# Designing a minibinder against a bacterial gamma carbonic anhydrase family protein

An arginine flanked by a lysine and a second arginine stood out at this site on a bacterial gamma carbonic anhydrase family protein. The trio formed a positively charged stretch of strand beside a hydrophobic patch.

Target sequence: MIISFKDNTPIIGKHVYIAPTAVVIGNVTIEDGASVWFNAVIRGDLAPVTIGKNTNVQDNCTIHTDAGMPARLYDSVTVGHNAVIHGCTIESNCLIGINAVVLNGACVKTGSIVAAGSVVKTNQIIGPNALAAGIPAQVKRRLAANAHERFNQPVNNYRMLSREYLGDASDDADGVQTTG

Starting binder: MSLEEIFEKVAKFVKEQIDEGAKFALEVEYEDGVYIVNVVVPDEVSISDDELRALALSYVRNELGIENVEVYVARESDERNAFGDEAVELKEF

Predicted complex (target, then binder):
Amino acid sequence: MIISFKDNTPIIGKHVYIAPTAVVIGNVTIEDGASVWFNAVIRGDLAPVTIGKNTNVQDNCTIHTDAGMPARLYDSVTVGHNAVIHGCTIESNCLIGINAVVLNGACVKTGSIVAAGSVVKTNQIIGPNALAAGIPAQVKRRLAANAHERFNQPVNNYRMLSREYLGDASDDADGVQTTG
Amino acid sequence: MSLEEIFEKVAKFVKEQIDEGAKFALEVEYEDGVYIVNVVVPDEVSISDDELRALALSYVRNELGIENVEVYVARESDERNAFGDEAVELKEF
């Protein structure tokens, strides 16, 4: 469900799947190839929300803001089921674990993982290339710059799954050997 | 000092700080002028992550003379939650 608020209508890019029970409100931009899953709420009514290319916002996620505190998710981010993203920045190639919370002014820098159930505090900086866990989250491991190649499989999986939900036959010419 | 020498010395140091016989994983890398030390311990190890990190950091800086170093300590469950089947294997040292 796409809802306008105070003359702001969400801007939806190409090949974006938005589940029927998801709610996207107000000053929200969702870029190409991103997906928003069942019962997620993305509300850009106090400050803008931006969702980068190929980012997946999984079931029951809440993305909200405070005045002057936008929520910015860059490209190829996974936001695990039931996560709360509130007025913060998530850079490219990050994984936000199931039930994790990221609070106002925090920044999760590129190539980082916030473990399931963790809480990233107000204004906390995680990363780059870090595994953070706990309540409050602490960096538990420094990762290699290419570690996202091992943990970003959900990005690819959700891109493919979203195409199936959209009914996009984008691979008609890919030479699939299963033509039998 | 080579990465291999640092690895061996830090492994011996970490072994001395944790419960006798406990397994752990250790990685030592050099990236952009900084040594990166990752330690993963079993959840049941009695020393806290913060205390082990501080001790290892002091050891590397003061005993090994390496100023540009970052030390990180994780529990096995943190590693498994992040990487699943690709989580590092803990070893006996």

All complexes were modelled, and every binding outcome is a prediction rather than a measurement. Residues numbered above 100 belong to the target, and the rest to the 93-residue binder.

Initially, the target's central Arg141 formed salt bridges with Glu27 and Glu79, while Lys140 paired with Asp49 and Arg142 with Glu70. Tyr72 lay across the charged strand, and Ala82 and Phe83 met the hydrophobic patch around Ile113 and Leu131. Each mutant was built from the best design so far and compared with it.

## The third helix and its neighboring strands

The predicted interaction suffered when aspartate 78 went to glutamate and valine 88 to serine. Glu78, on the third helix, reached Ala133 and Lys140, which aspartate had only grazed, while loop position 88 stayed at the fringe of Arg141. These contacts did not explain the loss.

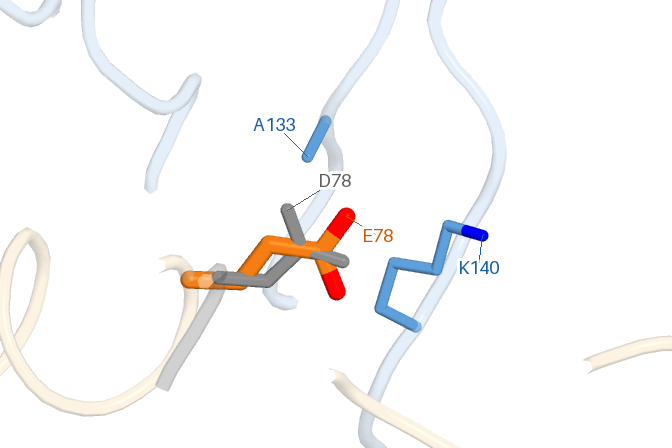
Aspartate 78 to glutamate near the target's Ala133 and Lys140, with the old side chain gray, the new one orange and target residues blue. In every panel, a dashed line is a polar contact in that particular model; the text goes by what most predictions agree on, which may be fewer bonds.

Given glutamate 79 to phenylalanine and alanine 82 to arginine, the next mutant was expected to fall far short of the starting design. The model could not place it reliably. Ala82 had nestled against Ile113 and Leu131, plausibly a poor home for a long, charged side chain, though the change at 79 may also have contributed.

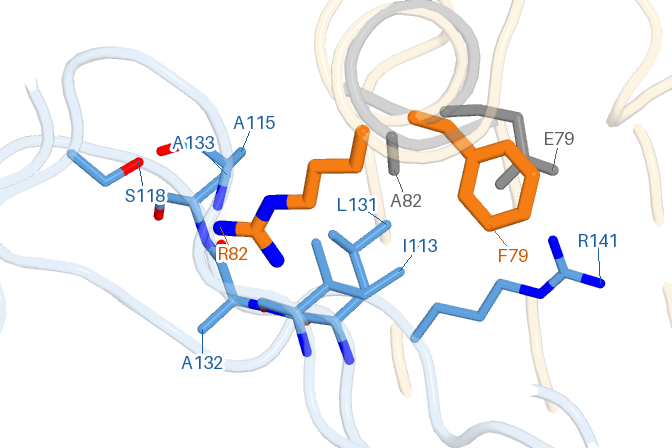
Alanine 82 to arginine and glutamate 79 to phenylalanine, overlaid on the earlier pose near Ile113, Leu131 and Arg141.

With tyrosine 72 to glutamine and glutamate 79 to aspartate, the binder was predicted to bind worse. Asp79 kept the salt bridge to Arg141. Gln72, on the third strand, touched Val139, Lys140 and Arg141 but lost Arg142, against which Asn38 also stopped resting. The ring's broad face may have been missed.

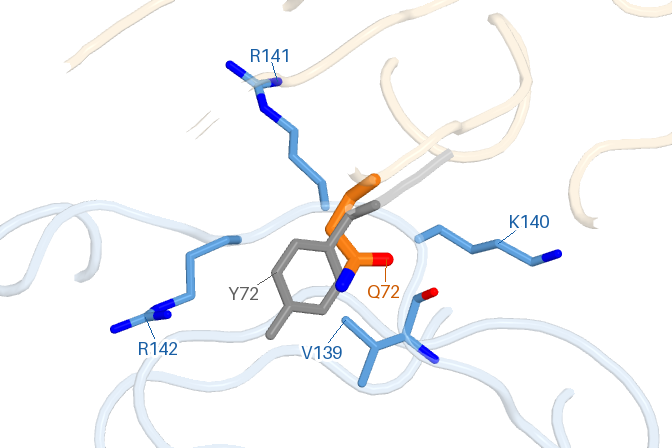
Tyrosine 72 to glutamine beside Val139, Lys140, Arg141 and Arg142.

The short version for asparagine 38 to glutamine with glutamate 79 to tyrosine: worse predicted binding. Gln38, on the second strand, kept the hydrogen bond to Arg142's backbone but no longer nestled against that residue. Tyr79 traded the Arg141 salt bridge for a hydrogen bond and close contact. Either change could have been responsible.

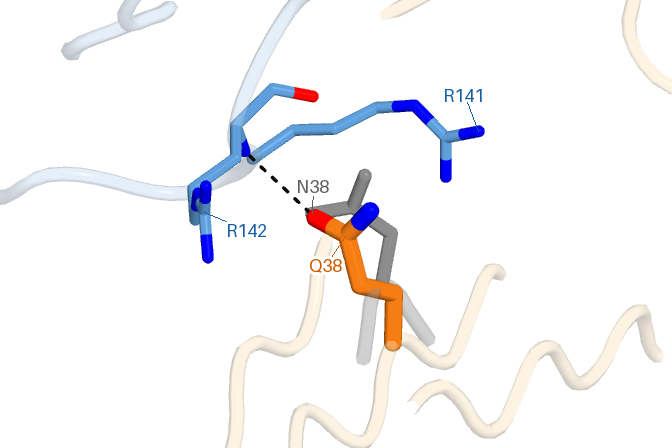
Asparagine 38 to glutamine beside Arg141 and Arg142.

For glutamate 70 to alanine with glutamate 79 to aspartate, the model gave severely impaired binding. No dependable complex emerged. Asp79 had previously still reached Arg141, so the loss of the third strand's salt bridge to Arg142 was a reasonable suspect, perhaps compounded by the shorter acid.

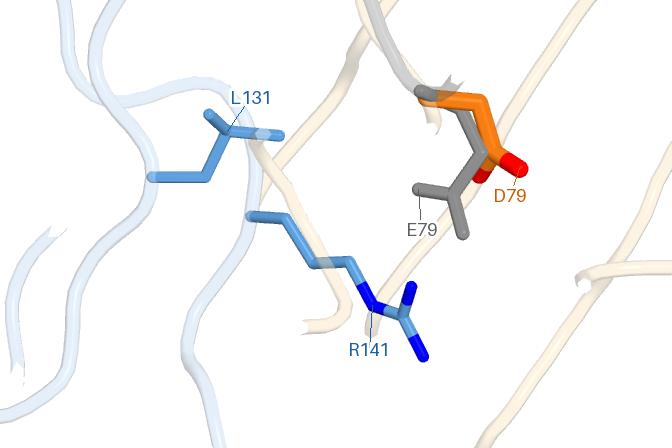
Glutamate 79 to aspartate, overlaid on the earlier pose near Leu131 and Arg141.

The predicted verdict on alanine 74 to leucine with glutamate 79 to asparagine was much worse binding. The binder's position became uncertain. Ala74, on the third strand, had sat against Lys140 and shared a backbone hydrogen bond with it, a close approach that leucine might obstruct. Asn79 also removed a charge facing Arg141.

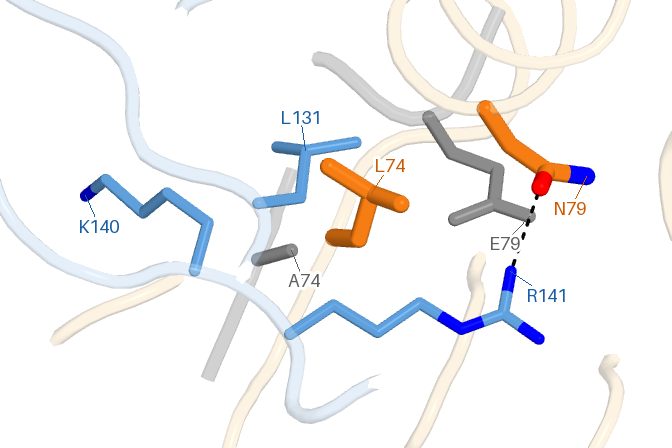
Alanine 74 to leucine and glutamate 79 to asparagine near Leu131, Lys140 and Arg141.

The modelled interaction suffered heavily with alanine 74 to valine and phenylalanine 83 to alanine, again without a trustworthy complex. Branched valine may have crowded Lys140, while Ala83 gave up a ring that had touched Ile113, Leu143, Arg150 and Phe151.

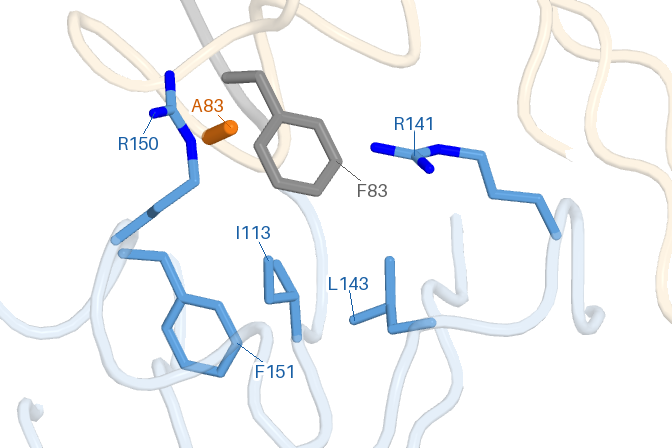
Phenylalanine 83 to alanine near Ile113, Leu143, Arg150 and Phe151.

## Around the target's arginines

Given glutamate 31 to lysine and glutamate 70 to aspartate, the mutant was expected to trail the starting design. Position 31, on the first strand, made no lasting contact either way. Asp70 lost the Arg142 salt bridge, presumably for lack of reach, and Phe83 slipped off Ile113. Adding lysine near a positive surface may also have hurt.

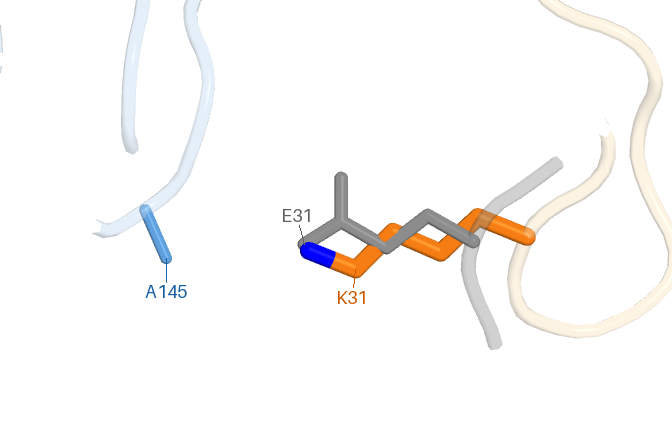
Glutamate 31 to lysine near Ala145.

With arginine 53 to glutamine and glutamate 79 to methionine, the binder was predicted to bind far better, and this became the best design so far. Met79 replaced the salt bridge with close contact against Arg141, whose hydrocarbon stem can suit a flexible nonpolar neighbor. Position 53, on the second helix, had no stable contact before or after, but removing its positive charge may have eased repulsion. Neither change was tested alone.

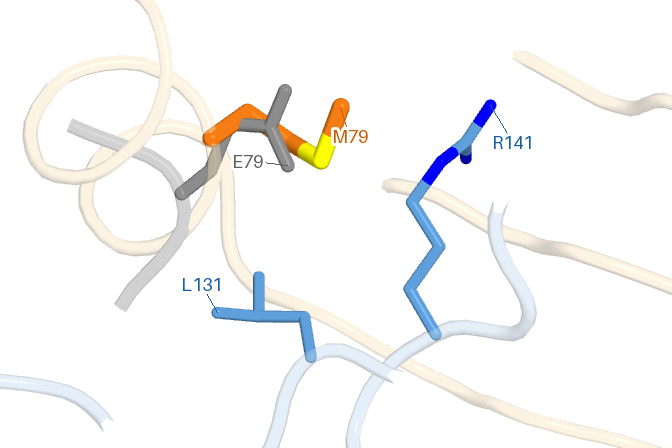
Glutamate 79 to methionine beside Leu131 and Arg141.

## The central tyrosine and the hydrophobic patch

In short, tyrosine 72 to tryptophan with alanine 82 to methionine meant much worse predicted binding. No convincing arrangement was found. In the best design so far, Tyr72 spanned Val139 through Arg142 and Ala82 touched Leu131, so either larger side chain might have wedged the surfaces apart.

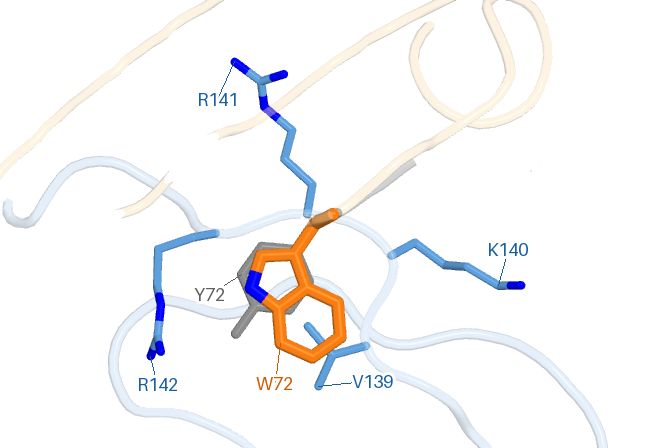
Tyrosine 72 to tryptophan beside Val139, Lys140, Arg141 and Arg142.

Model output for glutamate 31 to leucine with phenylalanine 83 to leucine was essentially unaltered binding, and neither was kept. Leu31 gave up a salt bridge that Glu31 had by then formed with Arg142. Leu83 retained Ile113 and Phe151 and gained Leu131, but lost Leu143 and Arg150. New contacts, of Asp78 with Ala133, Met79 with Leu131 and Asn81 with Ala116's backbone, may have compensated.

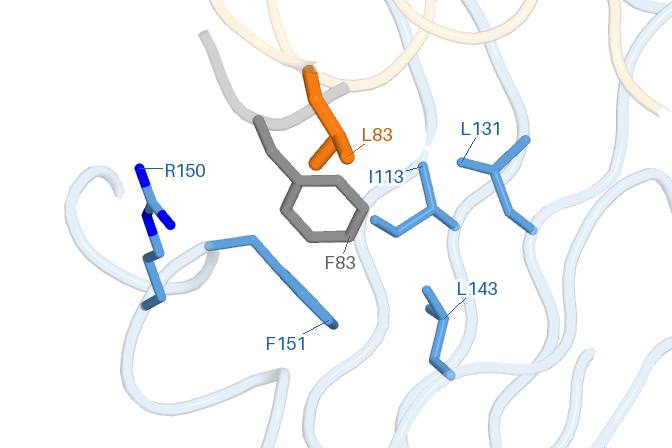
Phenylalanine 83 to leucine among Ile113, Leu131, Leu143, Arg150 and Phe151.

For tyrosine 72 to methionine with alanine 87 to asparagine, the computed verdict was worsened binding. Like glutamine earlier, Met72 covered Val139 through Arg141 but missed Arg142, which also lost its bridge to Glu31. Loop position 87 gave up a faint touch on Arg150. Fresh contacts along the third helix apparently did not make up the difference.

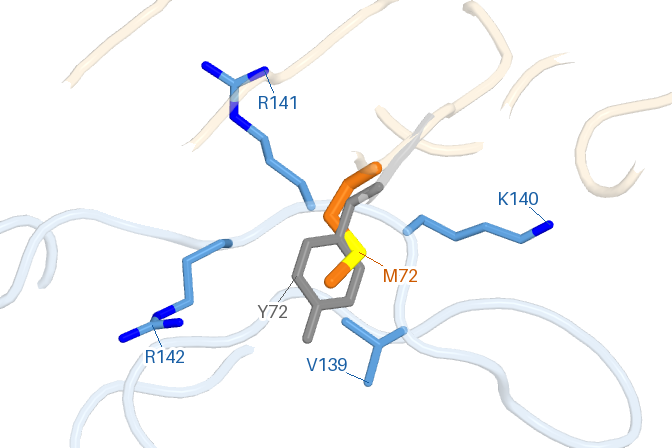
Tyrosine 72 to methionine beside Val139, Lys140, Arg141 and Arg142.

## The binder's acids facing the charged strand

The predicted interaction suffered with asparagine 38 to glutamine and glutamate 70 to arginine. Gln38 kept its backbone hydrogen bond and this time added contact with Arg142. Arg70 lost the salt bridge and brought a like charge toward that arginine, the more probable cause.

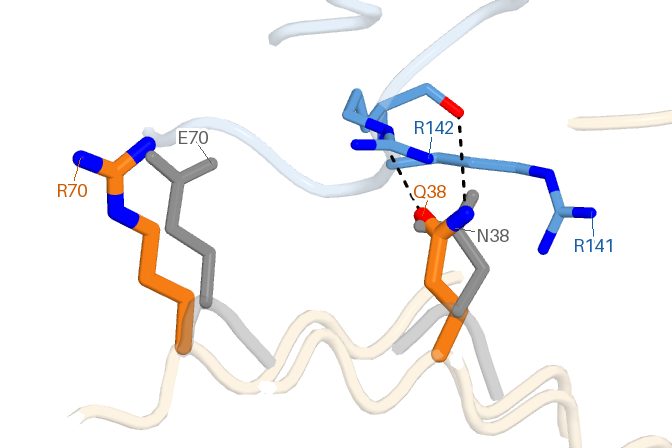
Asparagine 38 to glutamine and glutamate 70 to arginine near Arg141 and Arg142.

Given glutamate 70 to alanine and alanine 87 to glycine, the mutant was expected to fall short of the best design so far. Ala70 could not pair with Arg142, and Gly87 lost only marginal contact with Arg150. That again pointed to the salt bridge, although glycine might also have loosened the loop.

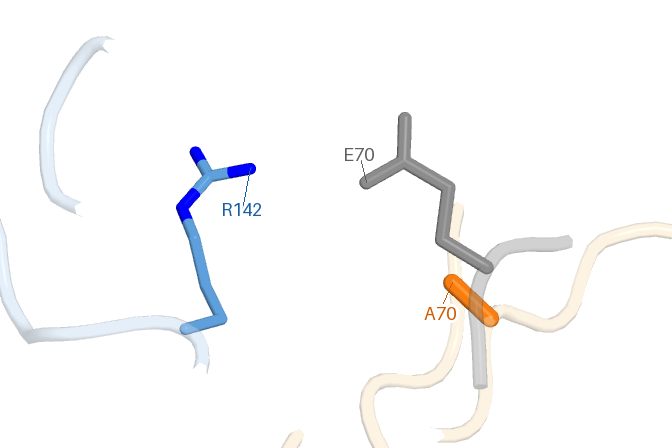
Glutamate 70 to alanine near Arg142.

With aspartate 49 to glutamate and tyrosine 72 to methionine, the binder was predicted to bind far worse. It had no reliable placement. Met72 had previously allowed a defined complex, so lengthening the second helix's acid may have upset its pairing with Lys140, adding to the cost of losing the ring.

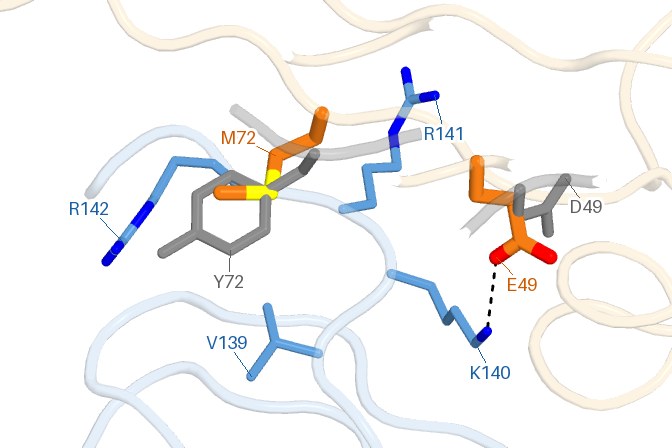
Tyrosine 72 to methionine and aspartate 49 to glutamate near Val139, Lys140, Arg141 and Arg142.

## The edges of the interface and beyond

The short version for glutamate 29 to methionine with asparagine 81 to leucine: better predicted binding, and both were carried forward. Neither original residue had held a lasting contact. Met29, on the first strand, lay against Arg142, Leu143 and Ala144, while Leu81 on the third helix met Ala116 and formed a backbone hydrogen bond with it. Asp78 also settled against Ala133 and Lys140. The added nonpolar coverage probably outweighed the loss of Glu31's salt bridge, while Phe83 traded Leu143 for Leu131.

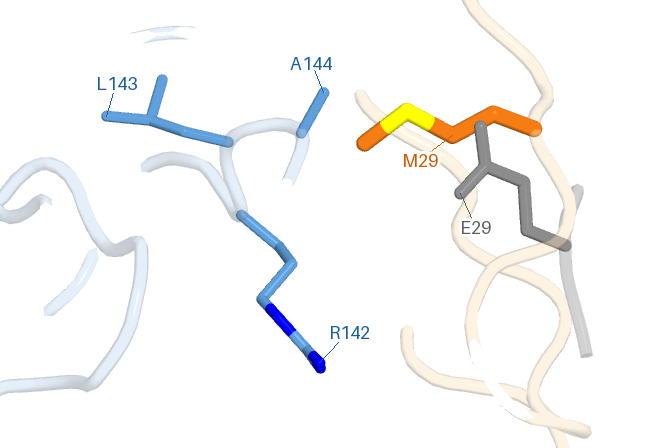
Glutamate 29 to methionine beside Arg142, Leu143 and Ala144.

Model output for glutamate 16 to glutamine with tyrosine 30 to phenylalanine was about the same binding, so neither was kept. These positions, on the first helix and first strand, did not engage the target before or after.

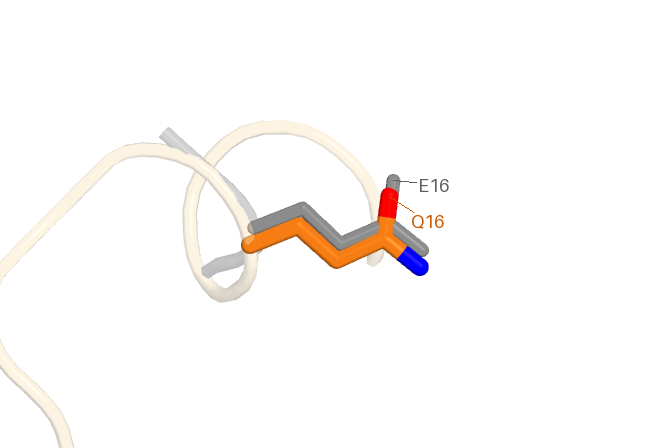
Glutamate 16 to glutamine, with no target residue close enough to show.

## What the target wants from a binder

The overall best design carried Met29, Gln53, Met79 and Leu81. It had a confidently modelled interface and was predicted to bind far better than the start.

Final binder: MSLEEIFEKVAKFVKEQIDEGAKFALEVMYEDGVYIVNVVVPDEVSISDDELQALALSYVRNELGIENVEVYVARESDMRLAFGDEAVELKEF

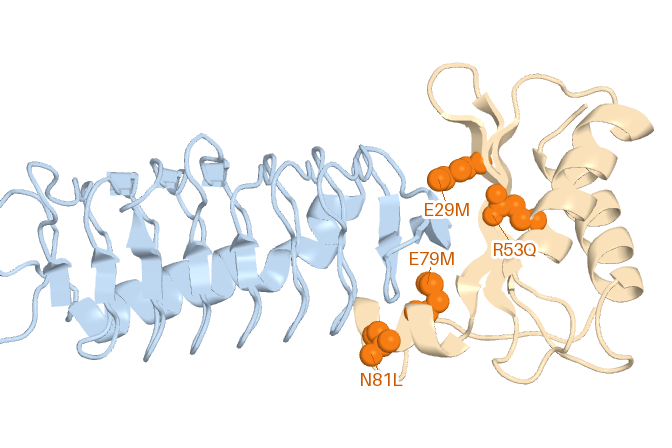
The final complex, with the target pale blue, the binder pale orange and the changed side chains as orange spheres.

The predictions favored acids of suitable reach along the charged strand, most clearly Glu70 facing Arg142 and more tentatively Asp49 facing Lys140. Glu27 paired with Arg141 and Ile36 rested against Arg142, though neither was varied. Tyrosine at 72 covered the strand, and asparagine at 38 bonded to its backbone.

Around that core, the predictions favored nonpolar side chains: methionine at 79 against Arg141, methionine at 29 beside Leu143, leucine at 81 against Ala116, and phenylalanine or perhaps leucine at 83 over Ile113 and Leu131. Neutral glutamine at 53 accompanied the largest gain.

The things to avoid were bulk beyond alanine at 74 and 82, shortening or removing the acid at 70, replacing Tyr72, and probably adding positive charge near the site. Because the changes came in pairs, these preferences remain inferences, strongest where several mutants agreed.